# Mutating a minibinder against a FeoA-like protein

The target is ferrous iron transporter FeoA-like domain-containing protein.

Target sequence: MTLKEVKVGDTVTVKKLNGQGATKRRIMDMGITKGVEVFVRKVAPLGDPIEVTVRGYELSLRKADAAMIDVD

Starting binder: DNEYTVVIYLRPAVDPGLGERMEMFFAALARTQREAKRDGLKLTARIGIDPNNDNIIVVTLKLERLPASAKLFKIHQEKLQAMKRLLLGQ

Folding the sequences together gives this model.
């Protein structure tokens, strides 16, 4: 299951980052790494961006980036 | 008057060492959020990709004043600027 499919109000743990190169590096730099807990706070009306809480801050993710993040 | 915002633009593709500085920033952020809360302030951080440029990470720090904390508000504004300098490698 990817972060894109997580329901609003659920907390999940990052299992794996898919993708390569600059996209994967960018996601990691924003604080999304294996073992990090992610709370899905809301999804914008158009389905993008997905707003999450992680590591004590708010993170705005594009739907495509959330699809690269495998979660438990 | 009751709100102070710092916006930081980062370019990971041309910024070696950004990952290490981001980890230092996350630690400083958590510490500063606790201090701000203790001092009657609210520090919120938001991170995302610039909607017009996938190569830019945008970090927004917002400090909000709760009643009667004007001196402490200024002190924490300086902490936000310090965190900006940390992220920029300055």
């Amino acid at each position: 299951m990817t972060l894109k499919e997580v329901k609003v109000g659920d907390t999940v743990t990052v299992k794996k980052l898919n993708g390569q190169g600059a996209t994967k590096r960018r996601i990691m730099d924003m604080g999304i790494t294996k073992g990090v807990e992610v709370f899905v706070r809301k999804v914008a009306p158009l389905g993008d961006p997905i707003e999450v809480t992680v590591r004590g801050y708010e993170l705005s993710l594009r739907k495509a980036d959330a699809a690269m993040i495998d979660v438990d | 008057d009751n709100e102070y915002t710092v916006v930081i633009y980062l370019r990971p593709a041309v910024d070696p060492g950004l990952g290490e500085r981001m980890e230092m920033f996350f630690a400083a952020l958590a510490r500063t959020q606790r201090e701000a809360k203790r001092d009657g302030l609210k520090l919120t951080a938001r991170i995302g990709i610039d909607p017009n440029n996938d190569n830019i990470i945008v970090v927004t720090l917002k400090l909000e004043r709760l009643p009667a904390s004007a001196k402490l508000f200024k002190i924490h504004q300086e902490k936000l600027q310090a965190m900006k300098r940390l992220l920029l490698g300055q």

All structures and binding effects here are computed rather than measured, so they may be mistaken.

## 1. A45L+D54E

In the starting binder, our first reference, Ala45 pairs backbones with target Glu58, while Asp54 makes a backbone hydrogen bond to target Arg26 and a salt bridge to target Arg62. Does A45L+D54E bind more tightly or more loosely?

More loosely, by prediction, and no reliable pose emerges. Leucine may crowd the paired strands, or glutamate may fit the loop poorly, but their effects cannot be separated.

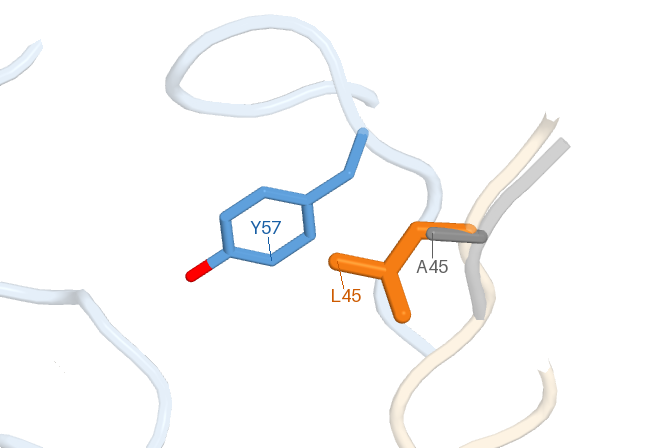
A45L beside target Tyr57, with the old side chain gray, the new one orange and the target blue. The close-ups each come from a single predicted structure, whose polar contacts are dashed; the discussion ignores those that don't recur across predictions.

## 2. F26R+I49T

Phe26, on the binder's first helix, rests against target Met30, Gly31, Arg55 and Tyr57. Ile49, on its second strand, touches target Arg26 and Met30. Would swapping in F26R+I49T be an upgrade?

Yes, a large predicted upgrade, and this mutant becomes the reference. Binder Arg26 hydrogen-bonds to the target's Asp29 backbone and Tyr57, and lies against Tyr57 and the like-charged Arg55. Binder Thr49 hydrogen-bonds to the target's own Arg26. These polar partners may reward hydrogen bonding over packing alone, though neither mutation can claim the credit individually.

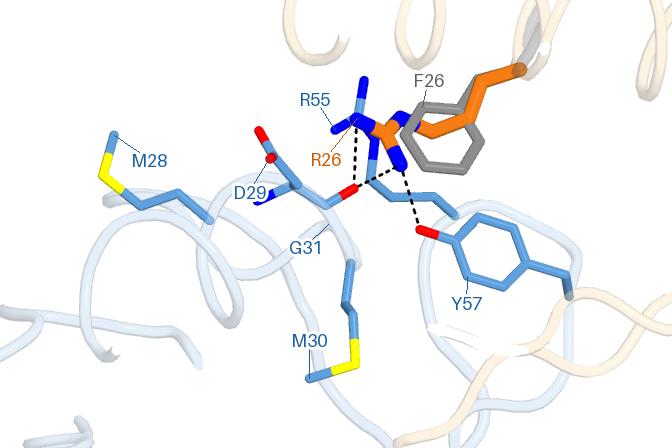
F26R with target Met28, Asp29, Met30, Gly31, Arg55 and Tyr57.

## 3. A45K

Binder Ala45, on the second strand, shares a backbone hydrogen bond with target Glu58. Is A45K harmful or helpful?

Very harmful, the prediction says. Lys45 keeps that bond, adds one to the target's Gly56 backbone and touches target Tyr57. However, binder Glu23, Leu29 and Gln33 lose their respective contacts with target Arg55, Tyr57 and Gly56. The long side chain probably intrudes where the helix docks.

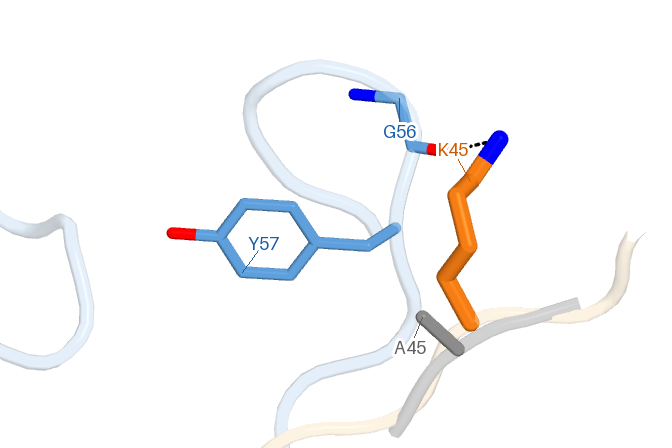
A45K with target Gly56 and Tyr57.

## 4. E23G

Glu23, on the binder's first helix, forms a salt bridge with target Arg55. Would I regret ordering E23G?

Probably, since predicted binding gets worse. Gly23 makes no lasting contact with the target. Losing the charge pair is the likely cost, and glycine may also loosen the helix.

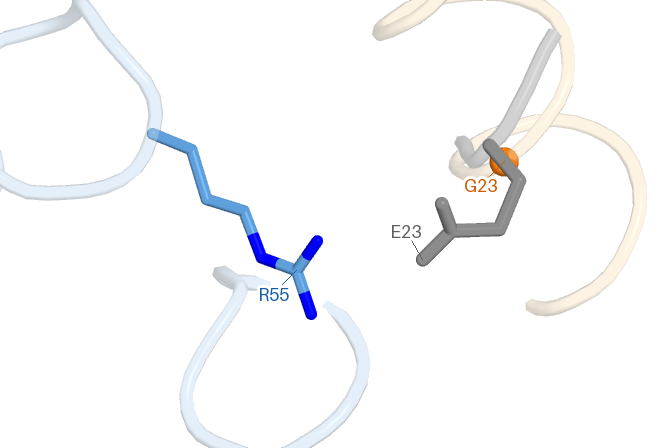
E23G with target Arg55.

## 5. I47S+P51A

Binder Ile47 nestles against target Met30, Tyr57 and Leu59 while its backbone pairs with target Glu58 and Ser60. Pro51, in a binder loop, only grazes target Arg62. After I47S+P51A, how well does the binder bind?

Far less well in the prediction, with no dependable pose. Serine is probably too small and polar to cover the hydrophobic patch, although removing the proline could contribute.

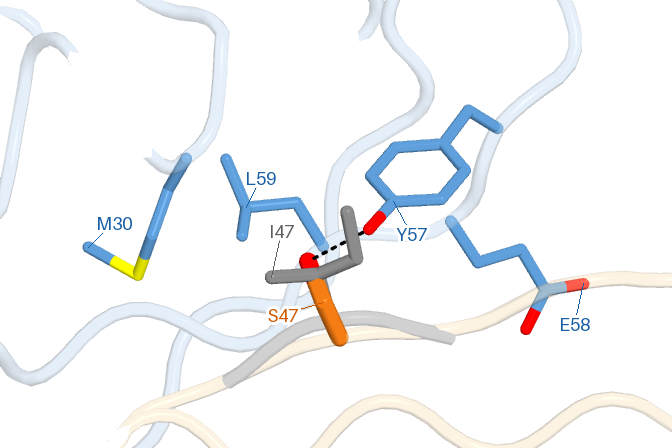
I47S with target Met30, Tyr57, Glu58 and Leu59.

## 6. L72K

Leu72 sits in a binder loop and has no persistent contact with the target. Does the L72K mutant hold on more tightly or more loosely than the reference?

More tightly, as computed, so it becomes the reference. Lys72 makes no persistent contact either, so the interface does not explain the gain.

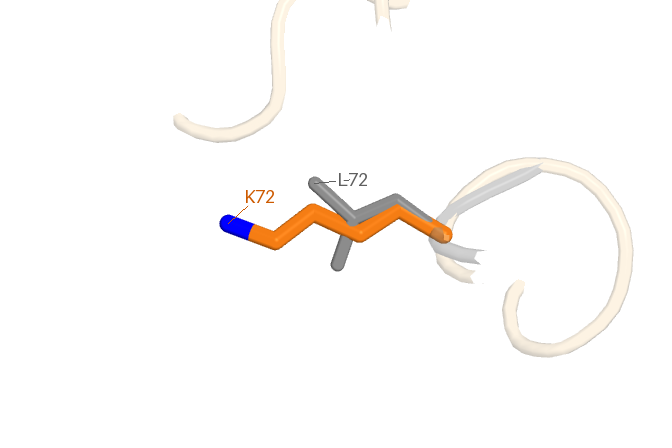
L72K, with no target residue near enough to draw.

## 7. M22E

Met22, on the binder's first helix, leans on target Asp29. Suppose someone makes M22E: is that an upgrade?

No, it is a severe predicted downgrade, and the binder cannot be placed with confidence. Glutamate would put a negative charge beside the target's aspartate, so repulsion plausibly replaces a useful neutral contact.

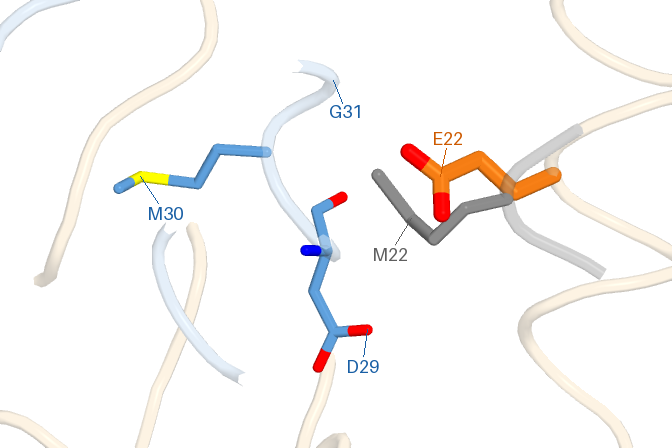
M22E with target Asp29, Met30 and Gly31.

## 8. I47N+T49Q

Binder Ile47 covers target Met30, Tyr57 and Leu59 from the paired strand, and binder Thr49 touches and hydrogen-bonds to target Arg26. Does I47N+T49Q help or harm?

It greatly harms predicted binding and leaves no trustworthy pose. A polar replacement for Ile47 is again the suspect, since asparagine suits a hydrophobic surface poorly, but Gln49 may share the blame.

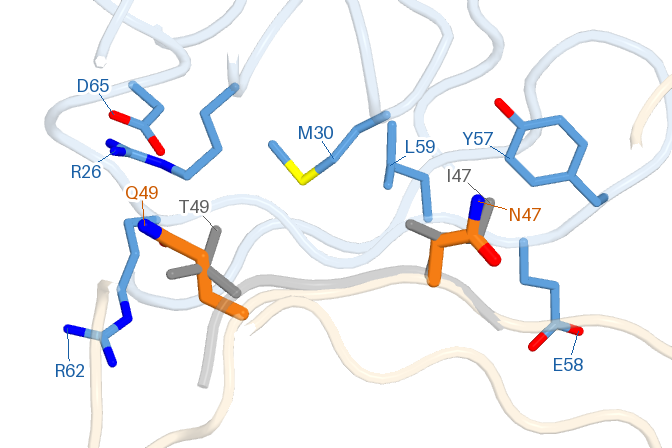
I47N+T49Q with target Arg26, Met30, Tyr57, Glu58, Leu59, Arg62 and Asp65.

## 9. I47T

Binder Ile47 combines side-chain contact with target Met30, Tyr57 and Leu59 and backbone bonds to target Glu58 and Ser60. Is I47T alone an order I would regret?

Very likely, because modelled binding gets far worse. Thr47 keeps all those partners, though binder Arg26 stops resting against target Arg55. Threonine is branched like isoleucine but smaller and more polar, which suggests that this patch needs hydrophobic bulk even when the strands stay paired.

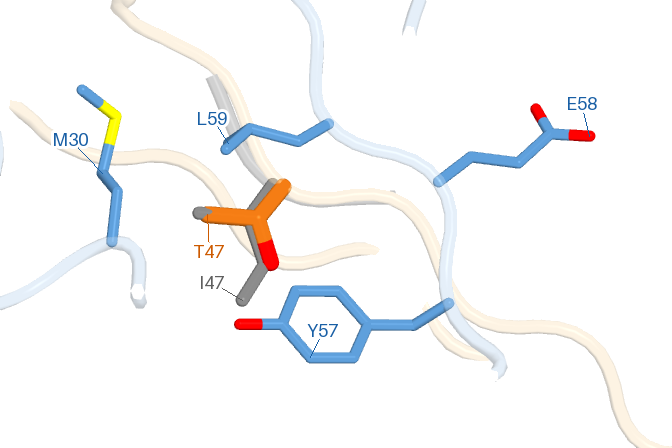
I47T with target Met30, Tyr57, Glu58 and Leu59.

## 10. R26Q

Binder Arg26 lies along target Arg55 and Tyr57, hydrogen-bonding to that tyrosine and to the target's Asp29 backbone. How does binding fare after R26Q?

It is expected to weaken. Gln26 still touches Arg55 and bonds to Tyr57, but the Asp29 bond disappears, as does binder Glu23's salt bridge to Arg55. Glutamine seems too short to span the same partners as arginine.

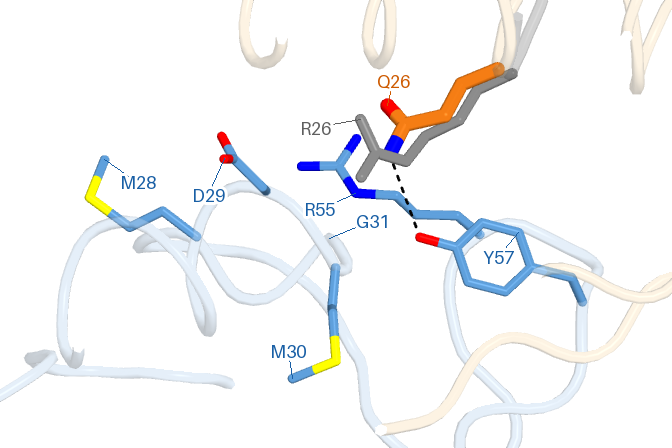
R26Q with target residues including Asp29, Arg55 and Tyr57.

## 11. R26A

In the reference, binder Arg26 still reaches target Asp29, Arg55 and Tyr57. Would you expect R26A to bind more tightly or more loosely?

More loosely, according to the prediction. Ala26 merely brushes Tyr57, while binder Glu23 and Gln33 lose their links to target Arg55 and Gly56. Arginine may therefore help seat the whole helix in addition to making its own bonds.

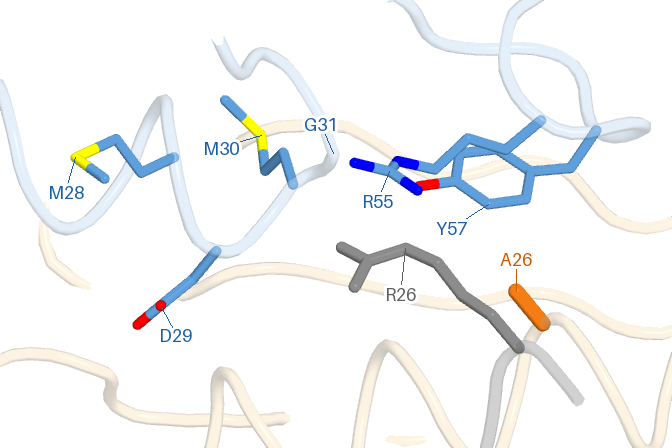
R26A with target residues including Asp29, Arg55 and Tyr57.

## 12. A45S

Binder Ala45 meets target Glu58 backbone to backbone. Suppose A45S is swapped in: does that improve binding?

No, the computed result is a wash, and the reference keeps alanine. Ser45 preserves the backbone bond and adds nothing. Set beside the leucine and lysine mutants, this suggests that small size is what matters here.

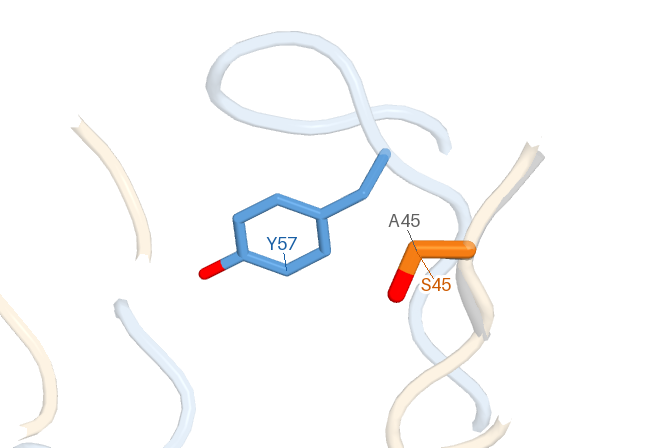
A45S with target Tyr57.

## 13. R26L+T49R

Binder Arg26 engages target Asp29, Arg55 and Tyr57, while binder Thr49 hydrogen-bonds to target Arg26. Is R26L+T49R harmful or helpful?

Strongly harmful, as modelled. Leu26 touches only Tyr57. Arg49 gains a salt bridge to target Asp65 but presses against target Arg26 and Arg62, and binder Pro12 and Asp54 lose their contacts with target Arg26. Lost hydrogen bonds and repulsion from that arginine probably outweigh the new bridge, though each mutation's share is unknown.

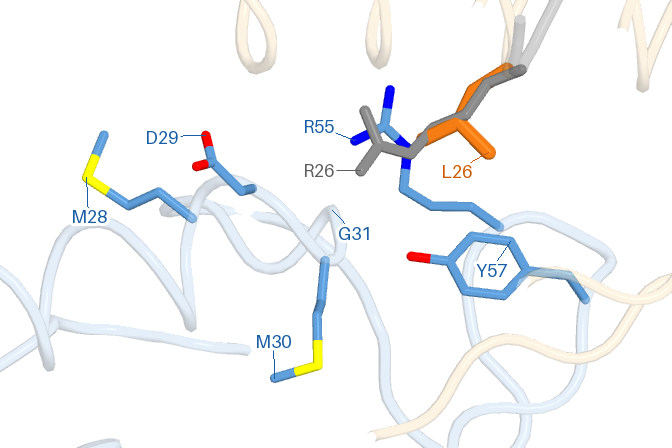
R26L with target residues including Asp29, Arg55 and Tyr57.

## 14. A68G

Ala68 lies in a binder loop without any stable contact to the target. Would ordering A68G be cause for regret?

No, predicted binding improves, and this mutant becomes the reference. Gly68 also lacks a stable target contact, so the contacts leave the improvement unexplained.

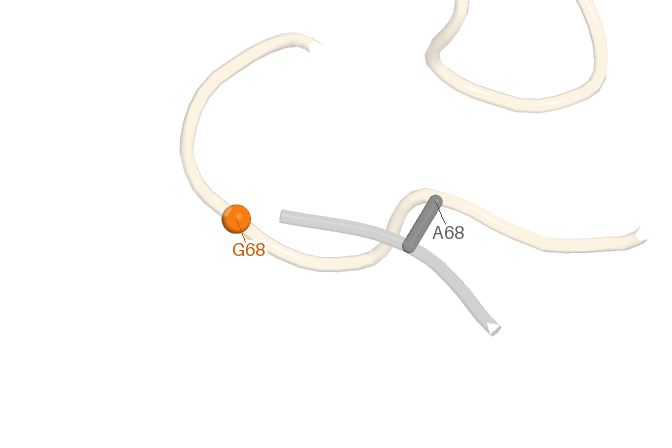
A68G, with the old binder laid onto the new pose and no target residue near enough to draw.

## 15. Q33Y

Gln33, on the binder's first helix, hydrogen-bonds to the backbone of target Gly56. How well does the binder do after Q33Y?

It is predicted to bind less well. Tyr33 finds no lasting partner on the target. Its rigid ring probably cannot place a hydrogen-bonding group where the flexible glutamine does.

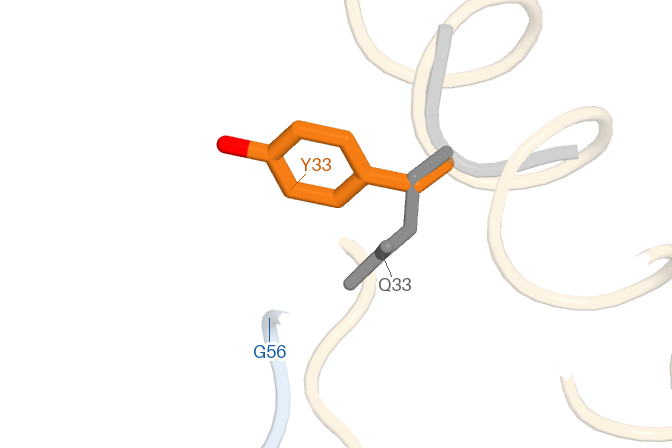
Q33Y with target Gly56.

## 16. E23L+R26D

Binder Glu23 forms a salt bridge with target Arg55, and binder Arg26 contacts target Asp29, Arg55 and Tyr57. Does E23L+R26D tighten or loosen binding?

It loosens predicted binding a great deal. Leu23 has no consistent target contact, and Asp26 takes over the bridge to Arg55 while giving up Asp29 and Tyr57. Relocating the charge pair apparently cannot repay the lost hydrogen bonds, although neither mutation is tested alone.

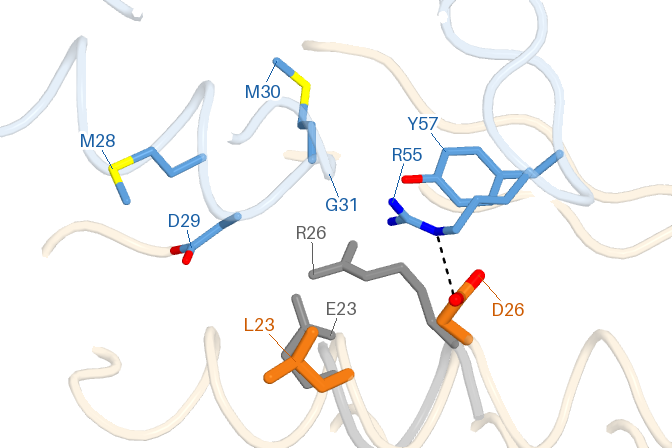
E23L+R26D with target residues including Asp29, Arg55 and Tyr57.

## What this target wants

The best design overall carries F26R+I49T+A68G+L72K. It is predicted to bind far better than the start, with a confidently modelled interface.

Final sequence: DNEYTVVIYLRPAVDPGLGERMEMFRAALARTQREAKRDGLKLTARIGTDPNNDNIIVVTLKLERLPGSAKKFKIHQEKLQAMKRLLLGQ

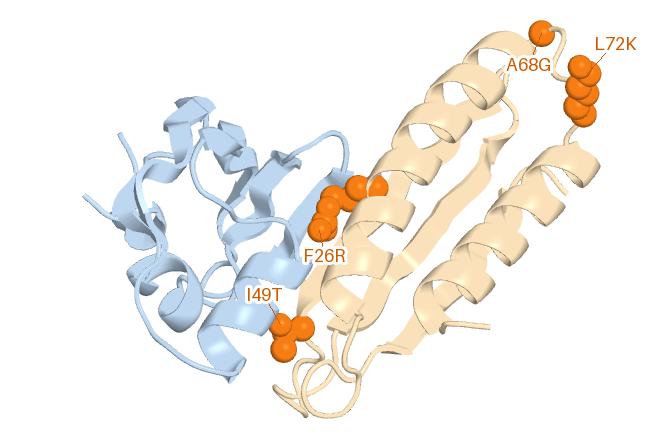
The final complex, with the target pale blue, the binder pale orange and side chains that differ from the start as orange spheres.

The predictions favor a binder strand that pairs with target Glu58 and Ser60. Along it, position 45 should stay small, as alanine or serine, and position 47 needs hydrophobic bulk like isoleucine's over target Met30, Tyr57 and Leu59. Threonine at 49 offers target Arg26 a hydrogen bond, though its benefit appears only together with F26R.

On the binder's helix, they favor neutral methionine at 22 against target Asp29, glutamate at 23 for target Arg55, arginine at 26 to span the target's Asp29 backbone and Tyr57, and glutamine at 33 for the target's Gly56 backbone. Binder Gly68 and Lys72 help for reasons the contacts do not reveal.

The predictions argue against a long side chain at binder position 45, a small polar one at 47, an acid at 22, and shortening the arginine at 26. They also disfavor mutants that gain a salt bridge while giving up several established contacts.